# Mutating a nanobody against a bacterial MarR-type protein

The target is a bacterial HTH marR-type domain-containing protein.

Target sequence: MENPRELFQVLTRRFGLLNKNCCSMDSENISLVQSHILYEIDKGKSPSMQQVADALGMDIRTFSRQIQNLVKRGLVKKTPLPEDRRVYTLSLTAEGKSVAAAIDQEINRYLDEIFSHMSEFEKETVIRSIKLLNECMAKSSVCCKPLF

Starting nanobody, numbered sequentially along the chain: QVQLQESGGGLVQPGSSLRLSCAASGFPFGFYGMHWVRQAPGKGPEWVSIISGRGRKTNYATSVKGRFSISRDNPSKTLYLQMNSLRPEDSAVYYCARGYLFGFRVSPSLEGVDYRGQGTQVTVSS

Computed backbone of the complex, before any changes:
Amino acid sequence: MENPRELFQVLTRRFGLLNKNCCSMDSENISLVQSHILYEIDKGKSPSMQQVADALGMDIRTFSRQIQNLVKRGLVKKTPLPEDRRVYTLSLTAEGKSVAAAIDQEINRYLDEIFSHMSEFEKETVIRSIKLLNECMAKSSVCCKPLF
Amino acid sequence: QVQLQESGGGLVQPGSSLRLSCAASGFPFGFYGMHWVRQAPGKGPEWVSIISGRGRKTNYATSVKGRFSISRDNPSKTLYLQMNSLRPEDSAVYYCARGYLFGFRVSPSLEGVDYRGQGTQVTVSS
């Protein structure tokens, strides 16, 4: 039986590669983090900046820099809340919705490529295992998770 | 739906220049790196060039570097390849190709190509 610590080390390394812009072609491509942000904004009903940051487990200052980038790129719109103008809600622009849909398609094709190396049973086992792991991690106290 | 339509190919003499165009539609063009790929008869595809989404970064296969220039016009959703000092070995079907939206899949190689058009024939012959 393989050492779980080593398995997580390999997994973490492979996820780290997913966040890299390959071959120095420019930072204008969509990062994995940005894809998560666009997804959460699209799924919410005008979520606040804090609501999306919390859903992603991101520090609010780091999250704000990402939002500023996405607004500059014409993908995200910030709107001050009428009752408290220091609070912003987030929505996707028309181009932002188009990019989010394209991201979804590309992610699903990439996942299908990975799954194509598995039997149907193996695929189901991996998906169920990831779901369980995510649920257990959500219940765990981790010192690196933002408290607010 | 994604559409890529190449044009501008033809029969030219060695040393001539030719400019290929590719009209793109059905996707947010300015967010994708774009490629040119070519394929000579009886040979495998050969990656030629890449340009980043906003056009600020380019890269070329060694065989064409210094002779070919890739460019794009995002308002018109058009990709270009300027081919100078053409040689008989440049004869091929040239394909406009779309890269990936995610940065980790972006590559100056065939592995970085997600979708390609139907191609335009370039023939360099005396």

All structures and outcomes here are computed predictions, and none is confirmed by experiment.

## Trial 1: S52→Y + R54→K

In CDR2, S52 grazes target M25 and D26, while R54 forms a salt bridge with target E28 and lies near target R73. Incorporating S52→Y + R54→K is predicted to leave affinity about the same.

Y52 only brushes target E28 and N29, and binder I50 leaves target M25. K54 keeps the packing and backbone hydrogen bond to E28, but loses both the salt bridge and the like-charge approach to R73, changes that may offset each other. The starting sequence remains the working design.

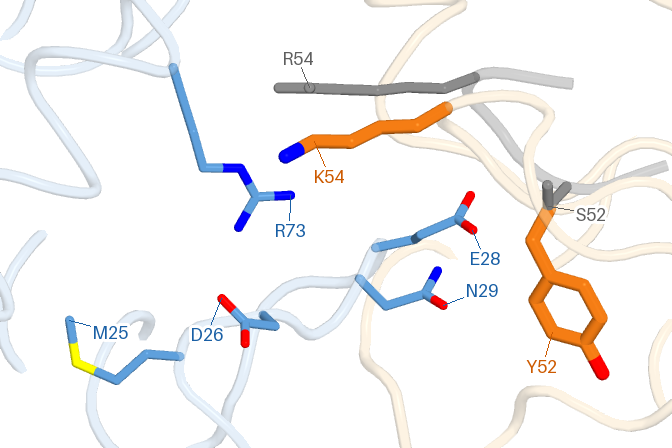
S52→Y + R54→K near target M25, D26, E28, N29 and R73, with old side chains gray, new ones orange and target residues blue. Here and below, any dashes link polar atoms that lie close in one sampled model; a bond that most other predictions lack is treated as absent in the text.

## Trial 2: F104→M + D114→L

In CDR3, F104 rests against target L18 and Y110, and D114 pairs with target R109 while sitting near target E106. What is modeled here is F104→M + D114→L, and it appears to impair binding.

The variant has no reliable placement on the target. Losing the aromatic packing, the salt bridge or both could be responsible, and neither mutation is kept.

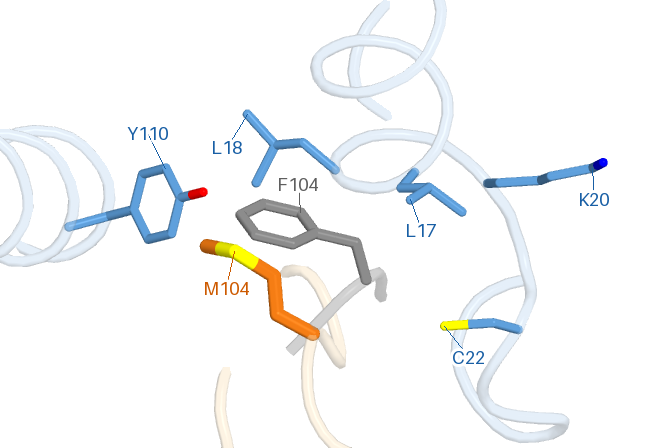
F104→M with target L17, L18, K20 and Y110.

## Trial 3: R98→K + R105→S

CDR3 residue R98 sits near the like charge of target R109, while R105 lies against target Y110 and pairs with target E113. The double mutant is expected to bind about as well as the working design.

K98 stays near R109, and S105 makes no lasting contact. Gains elsewhere may compensate: binder F31 meets target I30, and binder Y32 and R56 hydrogen-bond to target E106 and E28, respectively. The pair is not kept.

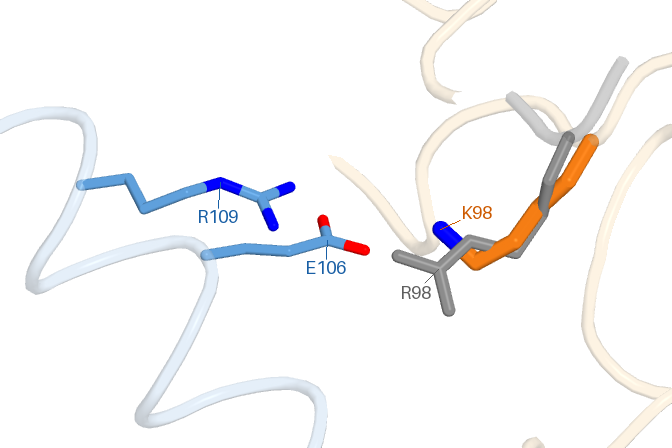
R98→K beside target E106 and R109.

## Trial 4: R56→S

R56, in CDR2, only skims target E28. Flag on R56→S: possible no-op for predicted affinity.

S56 hydrogen-bonds to E28, but such a bond probably gains little over those both groups can make with water. R56 stays.

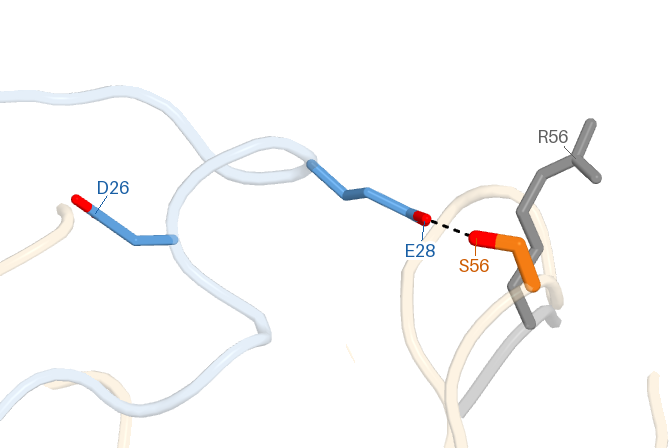
R56→S near target D26 and E28.

## Trial 5: F102→L

CDR3 residue F102 nestles among target L32, S35, I103 and I107, with its backbone hydrogen-bonded to target E106. Incorporating F102→L is predicted to boost affinity.

L102 retains I103, I107 and the backbone bond while giving up L32 and S35. The smaller, branched side chain may fit this hydrophobic helical surface more comfortably than a ring does. F102→L enters the working design.

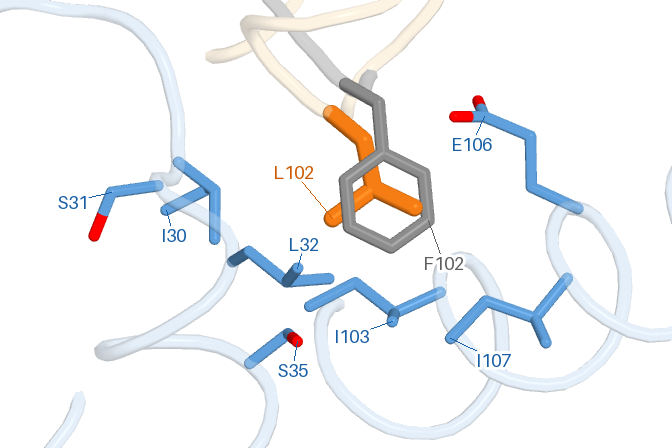
F102→L among target L32, S35, I103, E106 and I107.

## Trial 6: F31→K + G53→K

F31, in CDR1, lies against target R73, L75, E95 and V99, and the backbone of G53, in CDR2, hydrogen-bonds to target E28. Modeled together, the lysines appear to weaken binding.

K31 forms a salt bridge with E95 but abandons L75 and V99. K53 contacts E28 and brings its positive charge near R73. Binder P28 also leaves V99, and binder R54 loses its backbone bond to E28. Lost hydrophobic packing and charge repulsion are both plausible causes, and the pair is dropped.

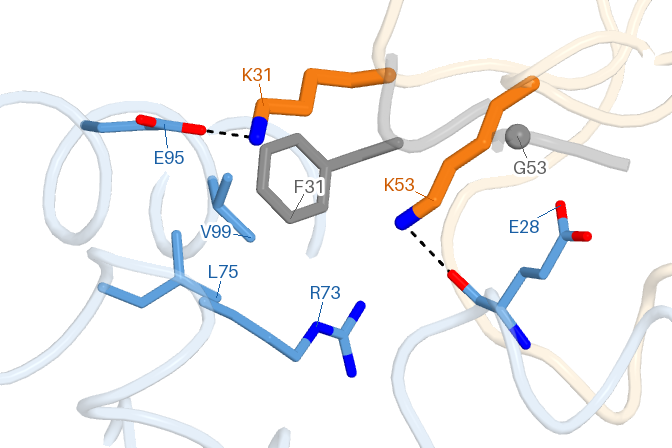
F31→K + G53→K with target E28, R73, L75, E95 and V99.

## Trial 7: G103→N

G103, in CDR3, hydrogen-bonds backbone to backbone with target I30. The G103→N mutant is expected to bind much as the working design does.

N103 preserves that bond and touches target D26, I30 and S31. Binder Y100 and L101 gain backbone bonds to target N29, while binder V106 loses target M25. The contacts alone do not explain why the additions bring no benefit. G103 stays.

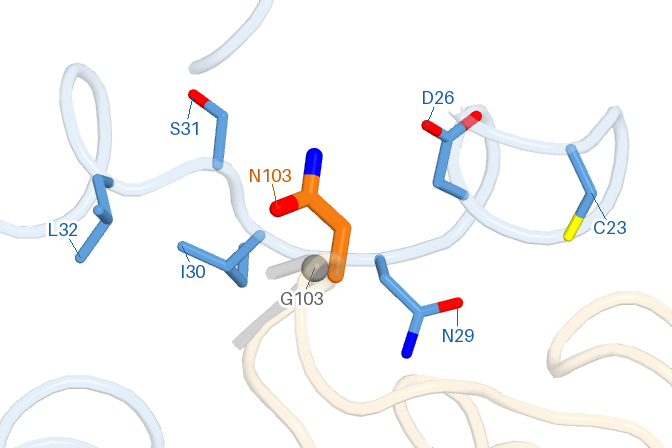
G103→N near target D26, N29, I30 and S31.

## Trial 8: G53→D

G53 has no side chain and meets target E28 through its backbone. Flag on G53→D: possibly no change in computed affinity.

D53 forms a salt bridge with target R73 but also presses against the negatively charged E28. Attraction and repulsion may roughly cancel, and the mutation is not carried forward.

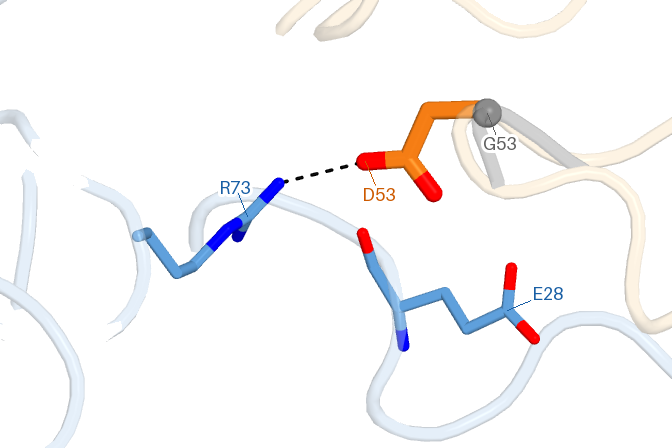
G53→D with target E28 and R73.

## Trial 9: R98→Q

Binder R98 lies close to target R109, and glutamine removes the binder's positive charge there. Incorporating R98→Q is predicted to reduce affinity sharply.

No dependable complex emerges, and the target contacts do not explain the loss. Since lysine is tolerated in trial 3, a positive charge here may support the shape of CDR3. R98 stays.

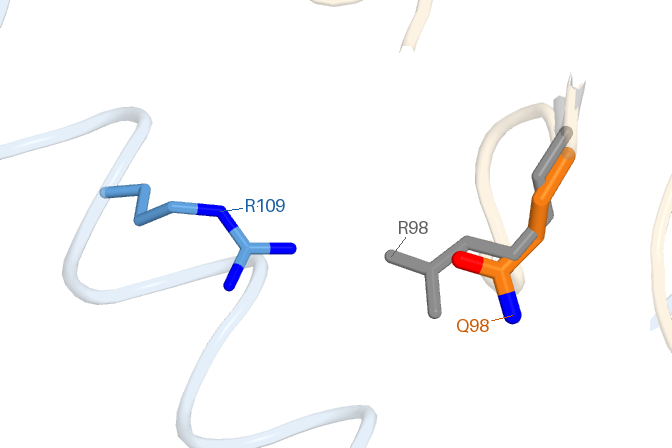
R98→Q beside target R109.

## Trial 10: G53→P

Proline replaces the flexible CDR2 glycine whose backbone bonds to target E28. What is modeled in this case is G53→P, and it appears to enhance binding.

P53 trades that bond for packing against target E28 and N29, while binder V106 slips off target M25. The compact, uncharged ring may steady CDR2 in a shape that suits this target loop, without the like-charge neighbors that lysine and aspartate encounter. G53→P joins F102→L in the working design.

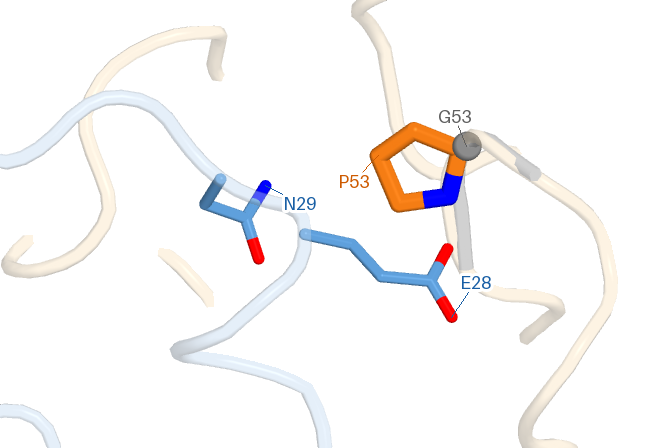
G53→P against target E28 and N29.

## Trial 11: F31→Y + Y100→L

Binder F31 now covers target L75, E95 and V99, and Y100, in CDR3, leans on target E106. The double mutant is predicted to bind less avidly than the working design.

Y31 keeps L75 and V99 and hydrogen-bonds to the backbone of target R73, but loses E95. L100 still touches E106. The cost could come from accommodating a hydroxyl at position 31 or removing the ring at position 100. Neither mutation is kept.

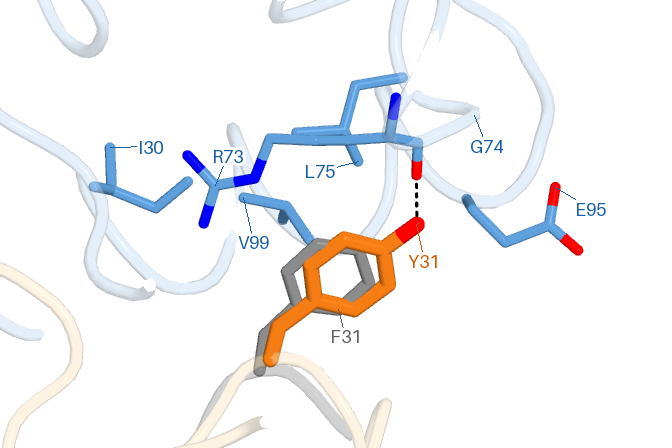
F31→Y among target R73, L75, E95 and V99.

## Trial 12: R54→S

Binder R54 rests on target E28, bonds to it through the backbone and sits near target R73. Flag on R54→S: modeled affinity looks about unchanged.

S54 keeps the backbone bond and adds a side-chain hydrogen bond to E28, with no charge to oppose R73. Binder R56 and L101 lose their packing on target E28 and I30, respectively, which may cancel any benefit. R54 stays.

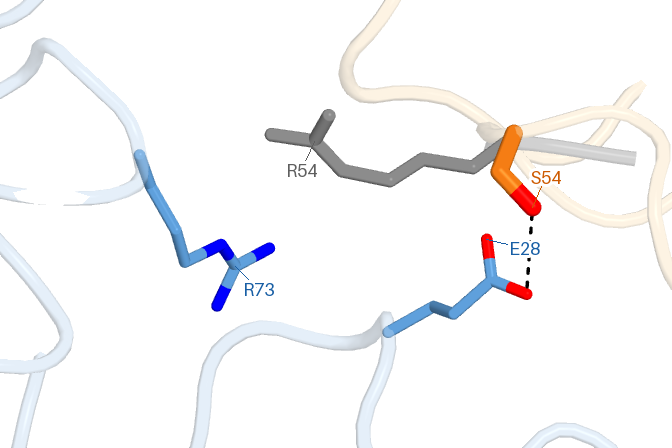
R54→S near target E28 and R73.

## Trial 13: P28→L + G30→R

In CDR1, P28 touches target V99, while G30 has no persistent partner. Incorporating P28→L + G30→R is predicted to raise affinity.

L28 settles against target E95, which binder F31 no longer touches. R30 forms a salt bridge with E95 and hydrogen-bonds to the backbone of target R73. Arginine's reach and charge plausibly suit this rim of the hydrophobic patch, though its effect cannot be separated from leucine's. Both mutations enter the working design.

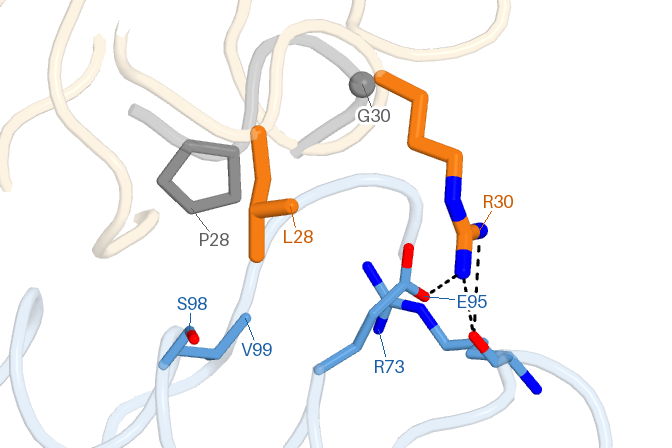
P28→L + G30→R with target R73, E95, S98 and V99.

## Trial 14: G33→R

G33, in CDR1, makes only glancing contact with target N29. When G33→R is modeled, binding appears to suffer.

R33 lies against N29 and hydrogen-bonds to it, but binder P53 loses N29 and binder L101 loses its backbone pairing with target I30. The long side chain probably displaces interactions worth more than those it adds. G33 stays.

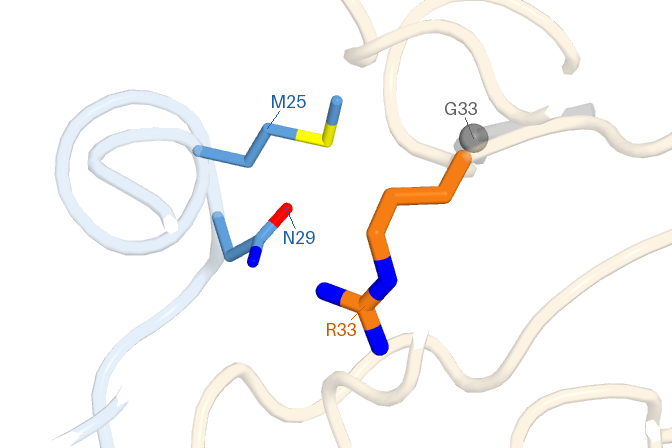
G33→R near target M25 and N29.

## Trial 15: R54→K

Binder R54 now meets target E28 through packing and a backbone hydrogen bond. The R54→K mutant is expected to bind about as avidly as the working design.

K54 reproduces these interactions, although binder R56 loses its backbone bond to E28. Together with the serine result, this suggests that the side chain at position 54 matters little. The working design is unchanged.

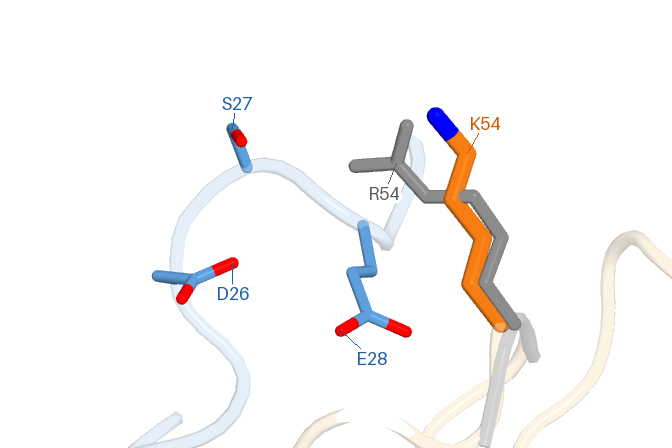
R54→K beside target D26, S27 and E28.

## Trial 16: L102→Q + F104→D

In CDR3, L102 sits against target I103 and I107 with a backbone bond to target E106, while F104 now only brushes target F15, K20 and L32. Flag on L102→Q + F104→D: possible large loss of predicted affinity.

The prediction settles on no trustworthy binding arrangement. Polar and charged groups are costly to bury against hydrophobic surfaces, which may explain the result, but each mutation's share is unknown. Both are dropped.

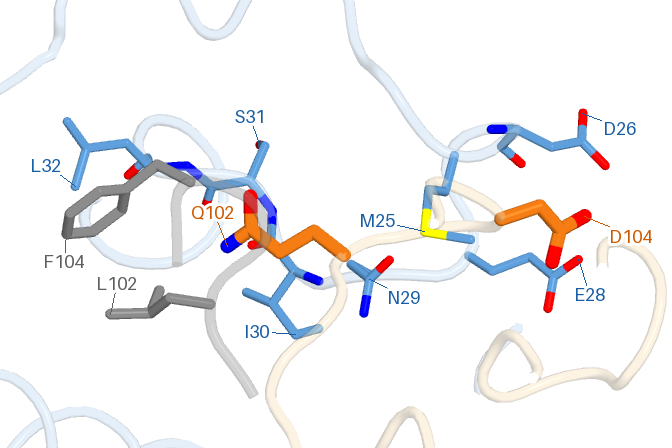
L102→Q + F104→D laid onto the earlier design's pose, with target residues M25 through L32.

## Trial 17: P53→Y

Binder P53 fits against target E28 and N29. Incorporating P53→Y is predicted to cut affinity severely.

The variant's position on the target is too uncertain to assign contacts. Lost rigidity seems an incomplete explanation, since glycine supports a complex here, so tyrosine may also be too bulky. P53 stays.

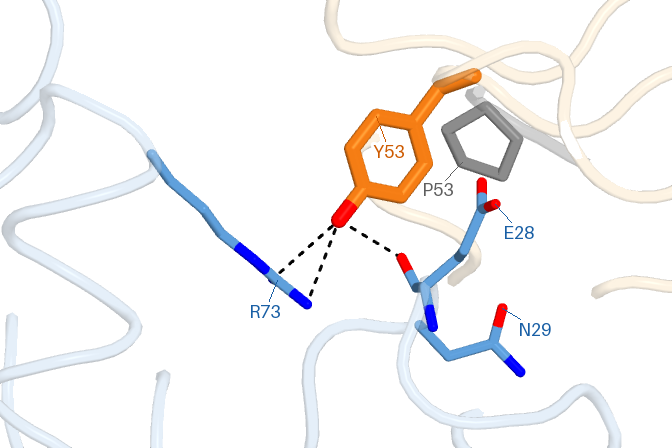
P53→Y with target E28, N29 and R73.

## Trial 18: F31→N

The ring of binder F31 covers target L75 and V99. What is modeled here is F31→N, and it appears to impair binding.

N31 hydrogen-bonds to target E95 but leaves the hydrophobic residues, as lysine does in trial 6. With no accompanying mutation, this suggests that a polar contact to E95 cannot replace the ring's packing. F31 stays.

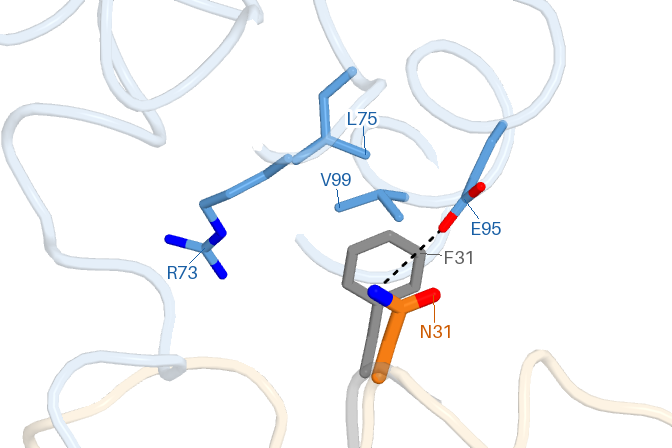
F31→N among target R73, L75, E95 and V99.

## Final design: P28→L + G30→R + G53→P + F102→L

The best design overall carries the mutations from trials 5, 10 and 13. It is predicted to bind far better than the starting nanobody, with moderate confidence in the modeled interface.

Final sequence: QVQLQESGGGLVQPGSSLRLSCAASGFLFRFYGMHWVRQAPGKGPEWVSIISPRGRKTNYATSVKGRFSISRDNPSKTLYLQMNSLRPEDSAVYYCARGYLLGFRVSPSLEGVDYRGQGTQVTVSS

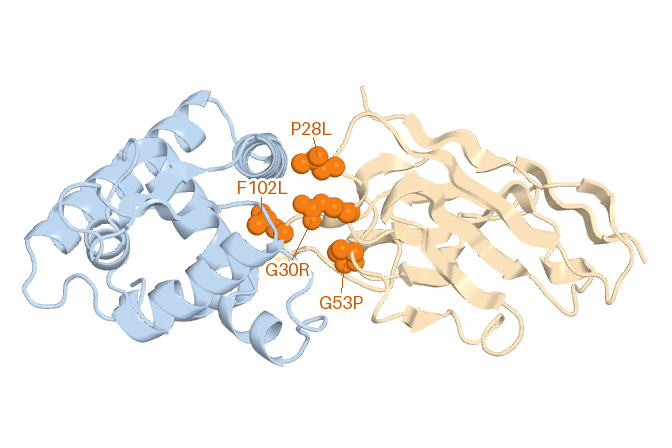
The whole final complex, with the target pale blue, the binder pale orange and side chains that differ from the start as orange spheres.

## What this target wants from a binder

The predictions favor a hydrophobic CDR3 held by backbone hydrogen bonds. Binder L101 and L102 together cover target I30, A102, I103 and I107, with leucine preferred over phenylalanine at 102. The binder backbone from 101 to 103 bonds to target I30 and E106.

In CDR1, they favor phenylalanine at 31 against target L75 and V99, plus the combination of binder L28 and R30 around target E95. In CDR2, proline at 53 best suits target E28 and N29, while binder positions 54 and 56 tolerate serine.

The predictions argue against small polar replacements at binder position 31, bulk at 33 or 53, and glutamine in place of the positive charge at 98. They also disfavor making 102 and 104 polar together, or replacing F104 along with D114, the salt-bridge partner of target R109. Added hydrogen bonds and salt bridges offer little predicted benefit when they disturb existing hydrophobic packing or backbone pairing.